Engineer: The target is the TetR C-terminal Firmicutes type domain-containing transcriptional regulator from Pseudobutyrivibrio sp.: MICLPTQNKQIRMLHRPTFLITIGISSPDGEFFDKEYLGHFFDYVYEHRELLDGIIKCGYGLTFLEMITDYVKKKWLANEDEYKLIAFSGALFNSCVYWAKSDYTIKEEILINSLVDTYKR

The starting design is an 86-residue minibinder: QTIEELKKEFDEKWSILQEYLKVLQDNNLKLPPFPDEESDKELQKEVEKIKGKPMSELSPSELQSKGAYELREVISLFLFLAFFFQ

Folding the sequences together gives this model.
């Protein structure tokens, strides 16, 4: 069956986190602390920083964190300790929050290197 | 489904969300706390009931429910696009 997500309400109504996890698994090869992967993540966050600002201002930060954590666990849990991934998800979220608080003046490289230095064995 | 098609869907949902956020703000209404799993099912049922109603006909509670739904949709697409590796 070929269904377009934008035209199929059943896909839209079927647990958004599950849909994200299924599609996100298509890129399994990197480590969660990989600099290139994190760079792509932060670049995309910056491109859409108005959304992040809104999430924080509207008090939806915990929801955002929970969705990040679900994504990270589903992508890497097979190869990583669950609570290490939970901790990383919190660090990633909080990095986004403080980046936004700085009005994005903190260099992306500083955020990435801090995460890598913390989670690389 | 392509990354560009999903980016277009994000832009469309973002625009819809902004409309609801402005109306809520203009009426001194806040989005409710984000629902847990059971409340999320209830939210989806409420949004389905008001499907097709123009924004001007929505009650304050219906505006809040629709705003929360649209925000969840937008966050879901945002995170998918942020985590999809190019």
């Amino acid at each position: 069956m070929i269904c377009l997500p934008t035209q199929n309400k059943q896909i839209r109504m079927l647990h958004r986190p599950t849909f994200l996890i299924t599609i996100g698994i298509s890129s399994p090869d990197g480590e969660f602390f990989d600099k290139e992967y994190l760079g792509h993540f932060f670049d995309y966050v910056y491109e859409h920083r108005e959304l992040l600002d809104g999430i924080i201002k509207c008090g939806y930060g915990l929801t955002f964190l929970e969705m990040i954590t679900d994504y990270v666990k589903k992508k890497w849990l097979a190869n990583e300790d669950e609570y290490k991934l939970i901790a990383f998800s919190g660090a990633l979220f909080n990095s986004c929050v403080y980046w936004a608080k700085s009005d994005y003046t903190i260099k992306e490289e500083i955020l990435i290197n801090s995460l890598v230095d913390t989670y690389k064995r | 489904q392509t990354i560009e098609e999903l980016k277009k869907e994000f832009d469309e949902k973002w625009s819809i969300l902004q409309e609801y956020l402005k109306v809520l703000q203009d009426n001194n209404l806040k989005l409710p706390p984000f629902p847990d799993e059971e409340s999320d099912k209830e939210l989806q049922k409420e949004v389905e009931k008001i499907k097709g109603k123009p924004m001007s006909e929505l009650s304050p509670s219906e505006l809040q429910s629709k705003g929360a739904y649209e925000l969840r949709e937008v966050i879901s697409l945002f995170l998918f696009l942020a985590f999809f590796f190019q």

Where do they meet?

Analyst: The binder's third helix lies along a largely hydrophobic target surface that includes Phe41, Tyr44, Leu51, Phe64, Met67 and Ile68. Its first helix reaches target His48, Glu50 and Leu51, and a loop meets target Tyr60. All structures and outcomes here come from computation, with no affinity measured. Each mutant alters the incumbent, the best binder so far, and is compared with it.

Engineer: What happens with p.Leu31Trp, in the loop, and p.Leu79Glu, in the third helix?

Analyst: The mutant comes out far behind in the prediction, with no reliable binding pose. In the incumbent, Leu31 rests on target Tyr60, and Leu79 on target Phe64, Met67 and Ile68. Burying a carboxylate among those nonpolar side chains is probably costly, though the bulky tryptophan could also contribute.

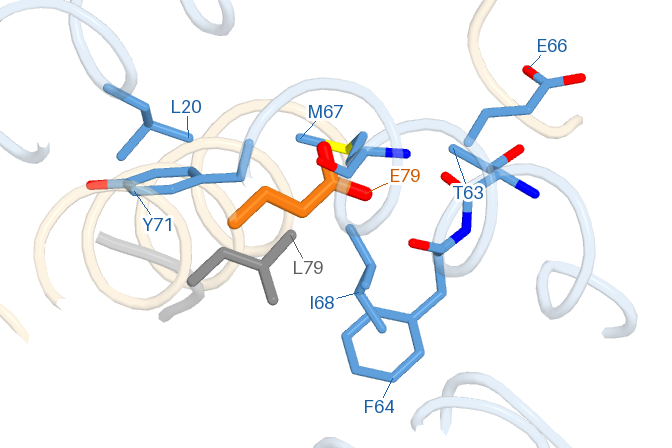
The p.Leu79Glu substitution laid onto the earlier pose near target Phe64, Met67 and Ile68, with the old side chain gray, the new one orange and target residues blue. These views use one predicted model apiece and draw its polar contacts as dashes; a bond that most other predictions lack is treated as absent in the text.

Engineer: And p.Trp14Val in the first helix, with p.Arg72Phe, p.Ser76Val and p.Phe78Val in the third?

Analyst: They are predicted to weaken binding greatly, and no dependable complex emerges. Binder Trp14 normally covers target Glu50 and Leu51, while Phe78 sits among target Tyr44, Val45, His48, Leu51 and Phe64. Binder Arg72 and Ser76 only graze target Met67. Shrinking both aromatics plausibly removes too much packing, and valine is a poor helix former, but the effects cannot be separated.

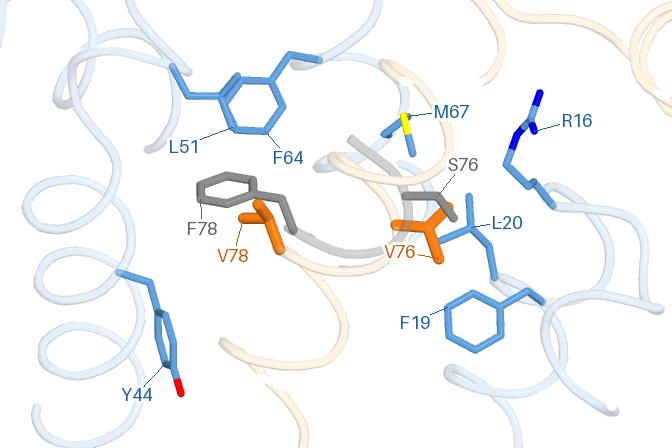
The p.Phe78Val and p.Ser76Val substitutions with target Tyr44, Leu51, Phe64 and Met67.

Engineer: What about p.Arg72Pro with p.Phe78Asp?

Analyst: This pair is computed to be highly unfavorable, leaving the binder's placement uncertain. Aspartate would put a charge in the mostly nonpolar pocket that Phe78 fills. Binder Arg72 offers little contact to lose, but proline lacks the backbone NH that a helix needs. Either could be responsible.

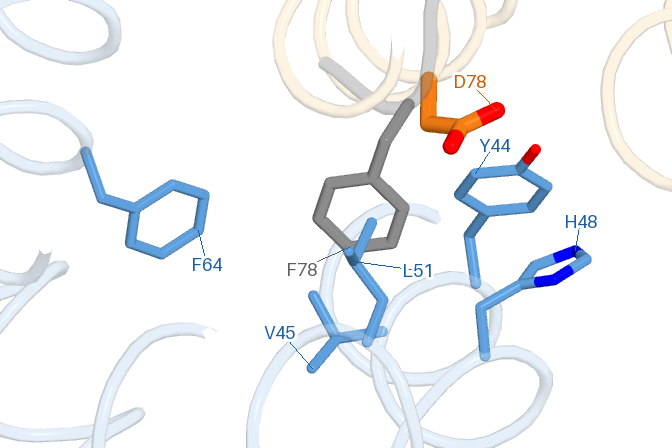
The p.Phe78Asp substitution laid onto the earlier pose among target Tyr44, Val45, His48, Leu51 and Phe64.

Engineer: How do p.Lys13Ala in the first helix and p.Gln86His at the C-terminus fare?

Analyst: They leave the prediction about level. Binder Lys13 has no lasting contact, and alanine just brushes target Arg16. Histidine at the tail packs against target His40, which glutamine only skims. The pose moves, but these peripheral contacts seem to add little, so the starting design stays.

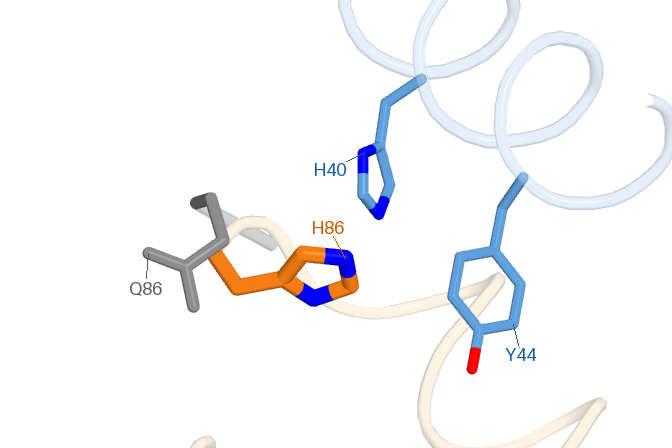
The p.Gln86His substitution beside target His40 and Tyr44.

Engineer: What does p.Leu79Ala do alone?

Analyst: It ties with the incumbent in silico and is not kept. Alanine retains target Phe64 and Met67 and trades Ile68 for Tyr71. As the binder shifts, its Ile75 gains target Tyr60 and its Ser76 settles against Met67, perhaps compensating for the lost bulk. Position 79 apparently tolerates a small nonpolar residue.

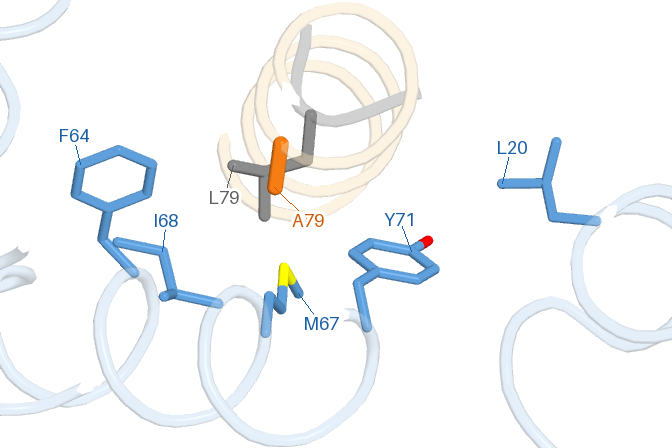
The p.Leu79Ala substitution with target Phe64, Met67, Ile68 and Tyr71.

Engineer: And p.Ala82Val, a turn further along?

Analyst: Expected affinity hardly changes. Valine contacts target Phe41 and Tyr44, just as alanine does, while the pose adjusts and binder Phe10 loses target Leu51. The extra bulk fits without an evident return, so alanine stays.

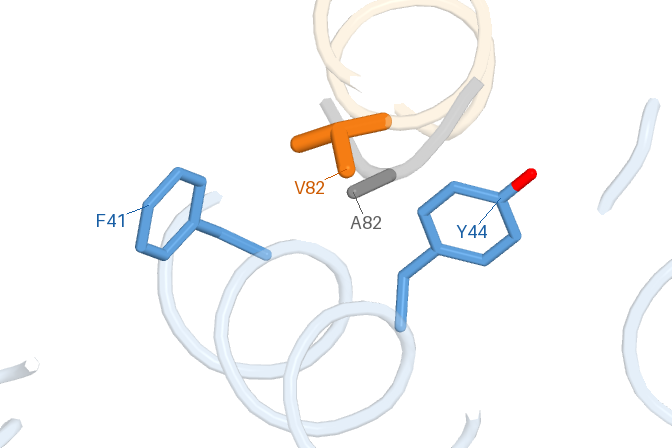
The p.Ala82Val substitution beside target Phe41 and Tyr44, with the old binder laid onto the new pose.

Engineer: What comes of p.Gln18Lys in the first helix with p.Ser76Ala in the third?

Analyst: The mutant outperforms the incumbent in silico, and both substitutions carry forward. Binder Gln18 has no regular partner, whereas lysine lightly touches the oppositely charged target Glu50. Ser76 only grazes target Met67, but in the shifted pose the Ala76 backbone hydrogen-bonds to target Tyr71. Alanine also favors helices more than serine does. Either change could supply the gain.

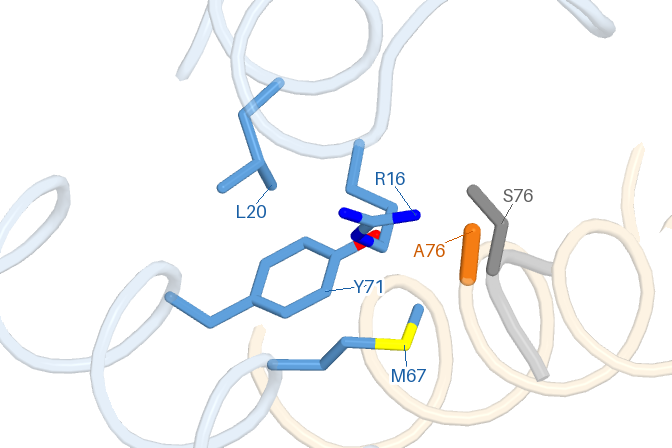
The p.Ser76Ala substitution near target Met67 and Tyr71.

Engineer: How about p.Glu70Asn, in the third helix?

Analyst: It is computed to be roughly neutral and is dropped. The pose shifts, but neither side chain keeps a contact with the target, which may be why removing the charge matters so little.

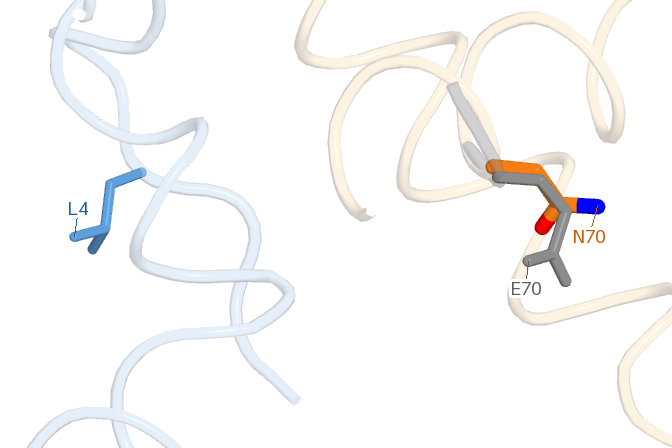
The p.Glu70Asn substitution with target Leu4.

Engineer: And p.Gln25Glu, in the first helix?

Analyst: It is expected to enhance affinity, and this mutant becomes the incumbent. Glutamine makes no persistent contact, while glutamate just reaches target Lys57, suggesting a charge attraction at the rim. So light a touch may not explain everything: the pose also changes, bringing binder Ala76 against target Met67 and Phe83 back against target Ile68.

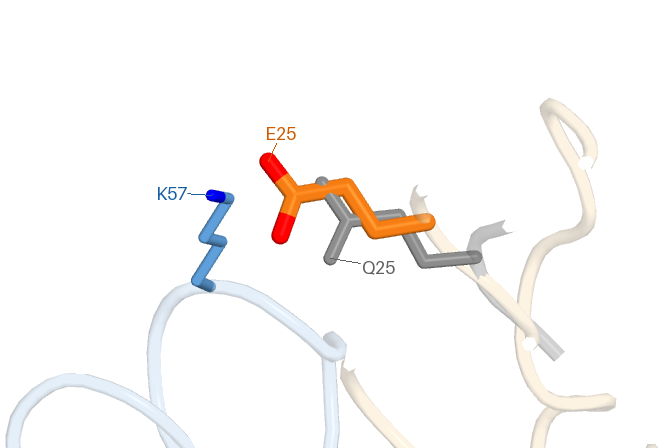
The p.Gln25Glu substitution near target Lys57.

Engineer: What about p.Ile75Leu with p.Leu79Lys?

Analyst: The mutant underperforms severely in silico, with no trustworthy pose. In the incumbent, Ile75 contacts target Ile55, Phe64 and Met67, and Leu79 contacts target Phe64, Met67, Ile68 and Tyr71. Both mutants with a charge at 79 fall far behind while alanine holds level, which points to buried charge as the problem. Neither charge appears alone, though, and leucine's different branching at 75 could matter.

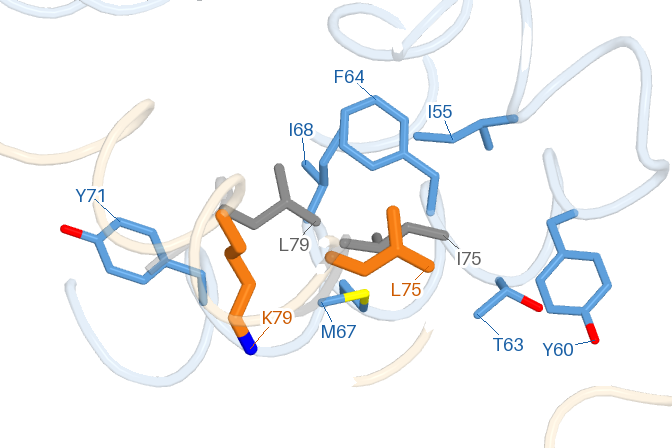
The p.Leu79Lys and p.Ile75Leu substitutions with target Ile55, Phe64, Met67, Ile68 and Tyr71.

Engineer: How does p.Asp40Phe in the second helix do, together with p.Leu77Ala and p.Phe78Leu in the third and p.Phe84Tyr in the tail?

Analyst: The prediction is essentially a draw, so none is kept. Binder Phe40 loses aspartate's faint contact with target His15, and Ala77 still touches target Phe19. Leu78 holds target Tyr44 and Leu51 but gives up Val45, His48 and Phe64. Binder Tyr84 leaves target Tyr71 and Lys75, and its backbone, like that of Leu81, hydrogen-bonds to target His40. Binder Phe85 gains target Tyr37, while Ala76 loses Met67 and both Ala76 and Leu79 lose Tyr71. Gains and losses in the new pose seem to cancel.

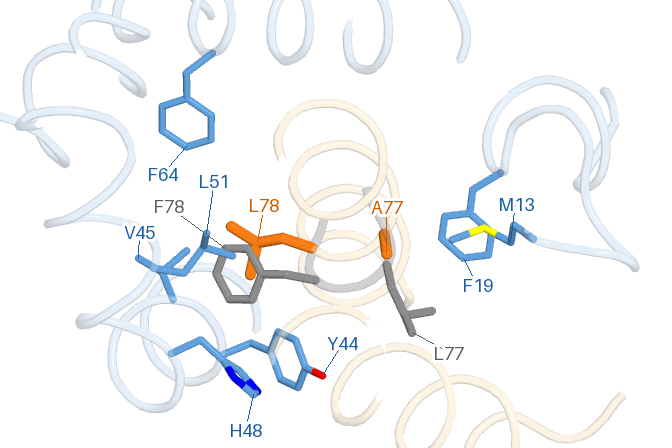
The p.Phe78Leu and p.Leu77Ala substitutions with target Phe19, Tyr44, Leu51 and Phe64.

Engineer: And p.Asp40Tyr with p.Phe78Leu?

Analyst: Predicted binding is again about the same, and the incumbent stands. Binder Tyr40 finds no stable partner, and Leu78 contacts target Tyr44, His48 and Leu51. Much the same rearrangement follows, with gains at target His40 and Tyr37 and losses at Met67 and Tyr71. The shared leucine probably drives it, which suggests that this pocket does not require an aromatic ring.

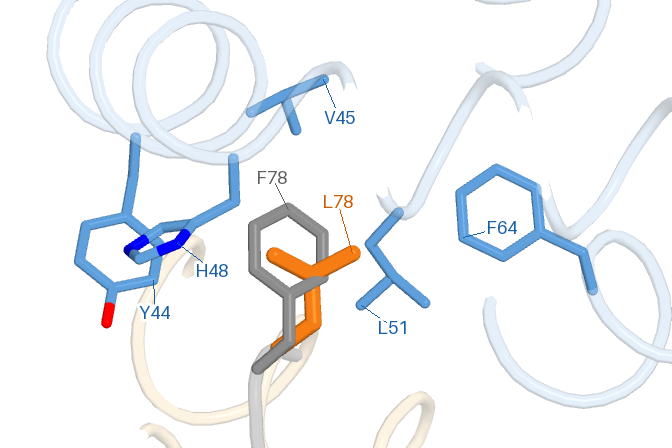
The p.Phe78Leu substitution among target Tyr44, Val45, His48, Leu51 and Phe64.

Engineer: What do p.Lys7Gln in the first helix and p.Leu71Met in the third do?

Analyst: They are predicted to strengthen binding, and both join the incumbent. Binder Lys7 has no consistent contact, but glutamine packs against target Tyr44 and hydrogen-bonds to it. Flexible Met71 keeps leucine's contact with target Tyr60 and adds Ile55 and Cys58. With the shift in pose, binder Leu21, Glu73 and Leu77 gain packing on target Cys58, Arg16 and Leu20, respectively, while Ala76 loses target Met67 and Phe84 loses target Tyr71. Both substitutions look useful, but neither is isolated.

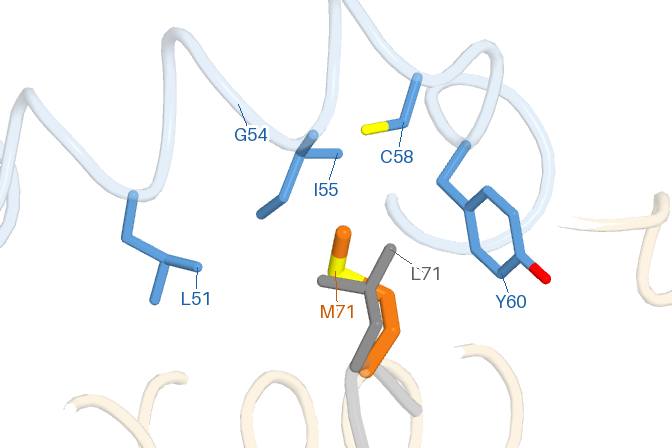
The p.Leu71Met substitution with target Ile55, Cys58 and Tyr60.

Engineer: What about p.Pro33Val, in the loop?

Analyst: It comes out even in the prediction and is set aside. Valine packs against target Tyr60, which proline scarcely reaches. Binder Phe84 gains a backbone hydrogen bond to target His40 and Phe85 meets target Glu36, while binder Asp40 loses target His15. The added contacts bring no clear benefit.

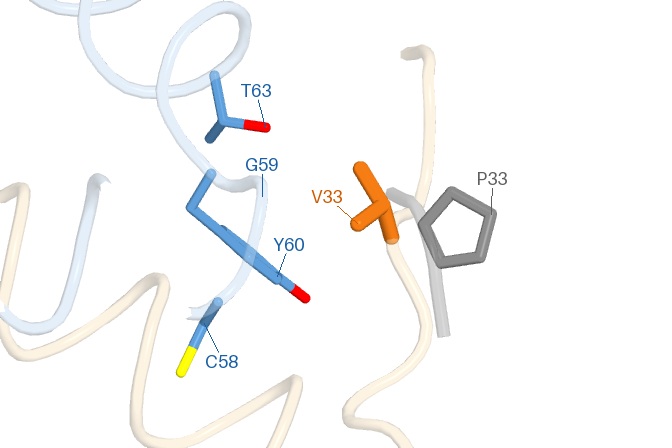
The p.Pro33Val substitution near target Cys58, Gly59, Tyr60 and Thr63.

Engineer: And p.Glu9Asp with p.Trp14Met, both in the first helix?

Analyst: The pair is expected to reduce affinity and is not kept. Aspartate preserves glutamate's salt bridge to target Arg16, but methionine holds only target Leu51, where tryptophan also covers Glu50. The pose moves, costing binder Phe83 its backbone hydrogen bond to target Tyr37, Asp40 its packing on His15, and Glu73 its packing on Arg16. Losing the broad indole ring is the likelier cause, consistent with the p.Trp14Val mutant, though neither changes tryptophan alone.

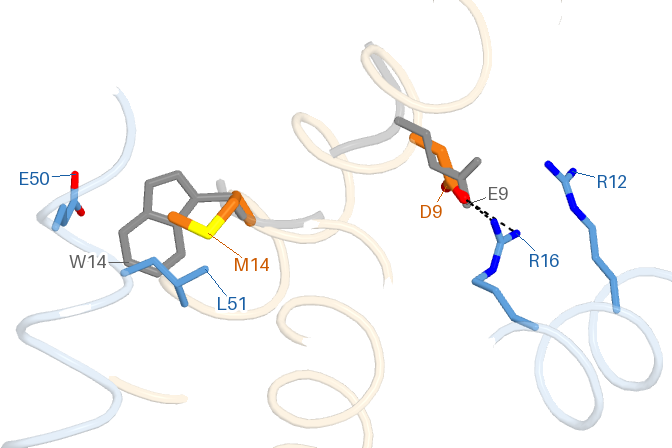
The p.Trp14Met and p.Glu9Asp substitutions with target Arg16, Glu50 and Leu51.

Engineer: How do p.Pro33Val, p.Glu70Leu, p.Phe78Leu and p.Leu79Val fare together?

Analyst: This mutant comes out ahead in the prediction and takes over. Binder Val33 packs against target Tyr60, while Leu70, like glutamate, has no lasting contact. Leu78 keeps target Tyr44, Leu51 and Phe64 but releases Val45 and His48. Val79 retains all of leucine's partners.

In the adjusted pose, binder Phe10, Arg72 and Ile75 gain target Tyr44, Phe19 and Thr63, respectively, while binder Leu21, Asp40 and Glu73 lose packing on target Cys58, His15 and Arg16. Smaller side chains at 78 and 79 may seat the helix better. However, Val33 alone and the earlier Leu78 mutants only tie, so no single substitution can take the credit.

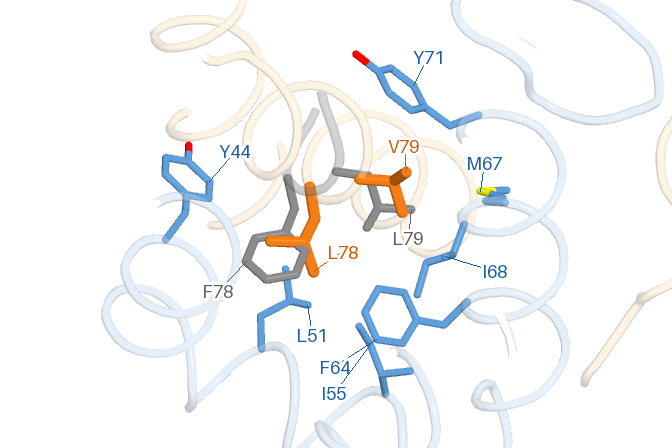
The p.Phe78Leu and p.Leu79Val substitutions with target Tyr44, Leu51, Phe64, Met67, Ile68 and Tyr71.

Engineer: Which design is best overall?

Analyst: That last mutant, which far outperforms the starting design in silico and has a confidently modelled interface. It carries p.Lys7Gln, p.Gln18Lys, p.Gln25Glu, p.Pro33Val, p.Glu70Leu, p.Leu71Met, p.Ser76Ala, p.Phe78Leu and p.Leu79Val.

Its sequence is: QTIEELQKEFDEKWSILKEYLKVLEDNNLKLPVFPDEESDKELQKEVEKIKGKPMSELSPSELQSKGAYLMREVIALLVFLAFFFQ

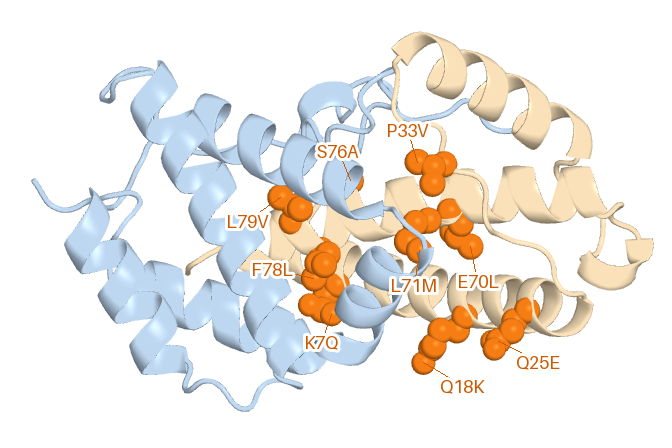
The final complex, with the target pale blue, the binder pale orange and side chains that differ from the start as orange spheres.

Engineer: So what does this target want from a binder?

Analyst: The predictions favor a nonpolar face on the third helix. Binder Met71 and Ile75 cover the region around target Ile55 and Tyr60. Position 78 takes leucine or phenylalanine against target Tyr44, Leu51 and Phe64. Position 79 accepts alanine, valine or leucine against target Phe64 and Met67. Alanine suffices at 82, and binder Phe83, never varied, sits among target Phe41, Ile68, Tyr71, Val72, Trp76 and Leu92.

Around that core, the favored design keeps a large aromatic at 14, over target Glu50 and Leu51, and matches polar partners at the rim. Binder Gln7 hydrogen-bonds to target Tyr44, Lys18 forms a salt bridge with target Glu50, and Glu25 supplies a negative charge toward target Lys57.

The predictions argue against charge at 78 or 79, proline within the third helix, and shrinking Trp14, especially alongside valine at 78, although each of these warnings comes from combined substitutions.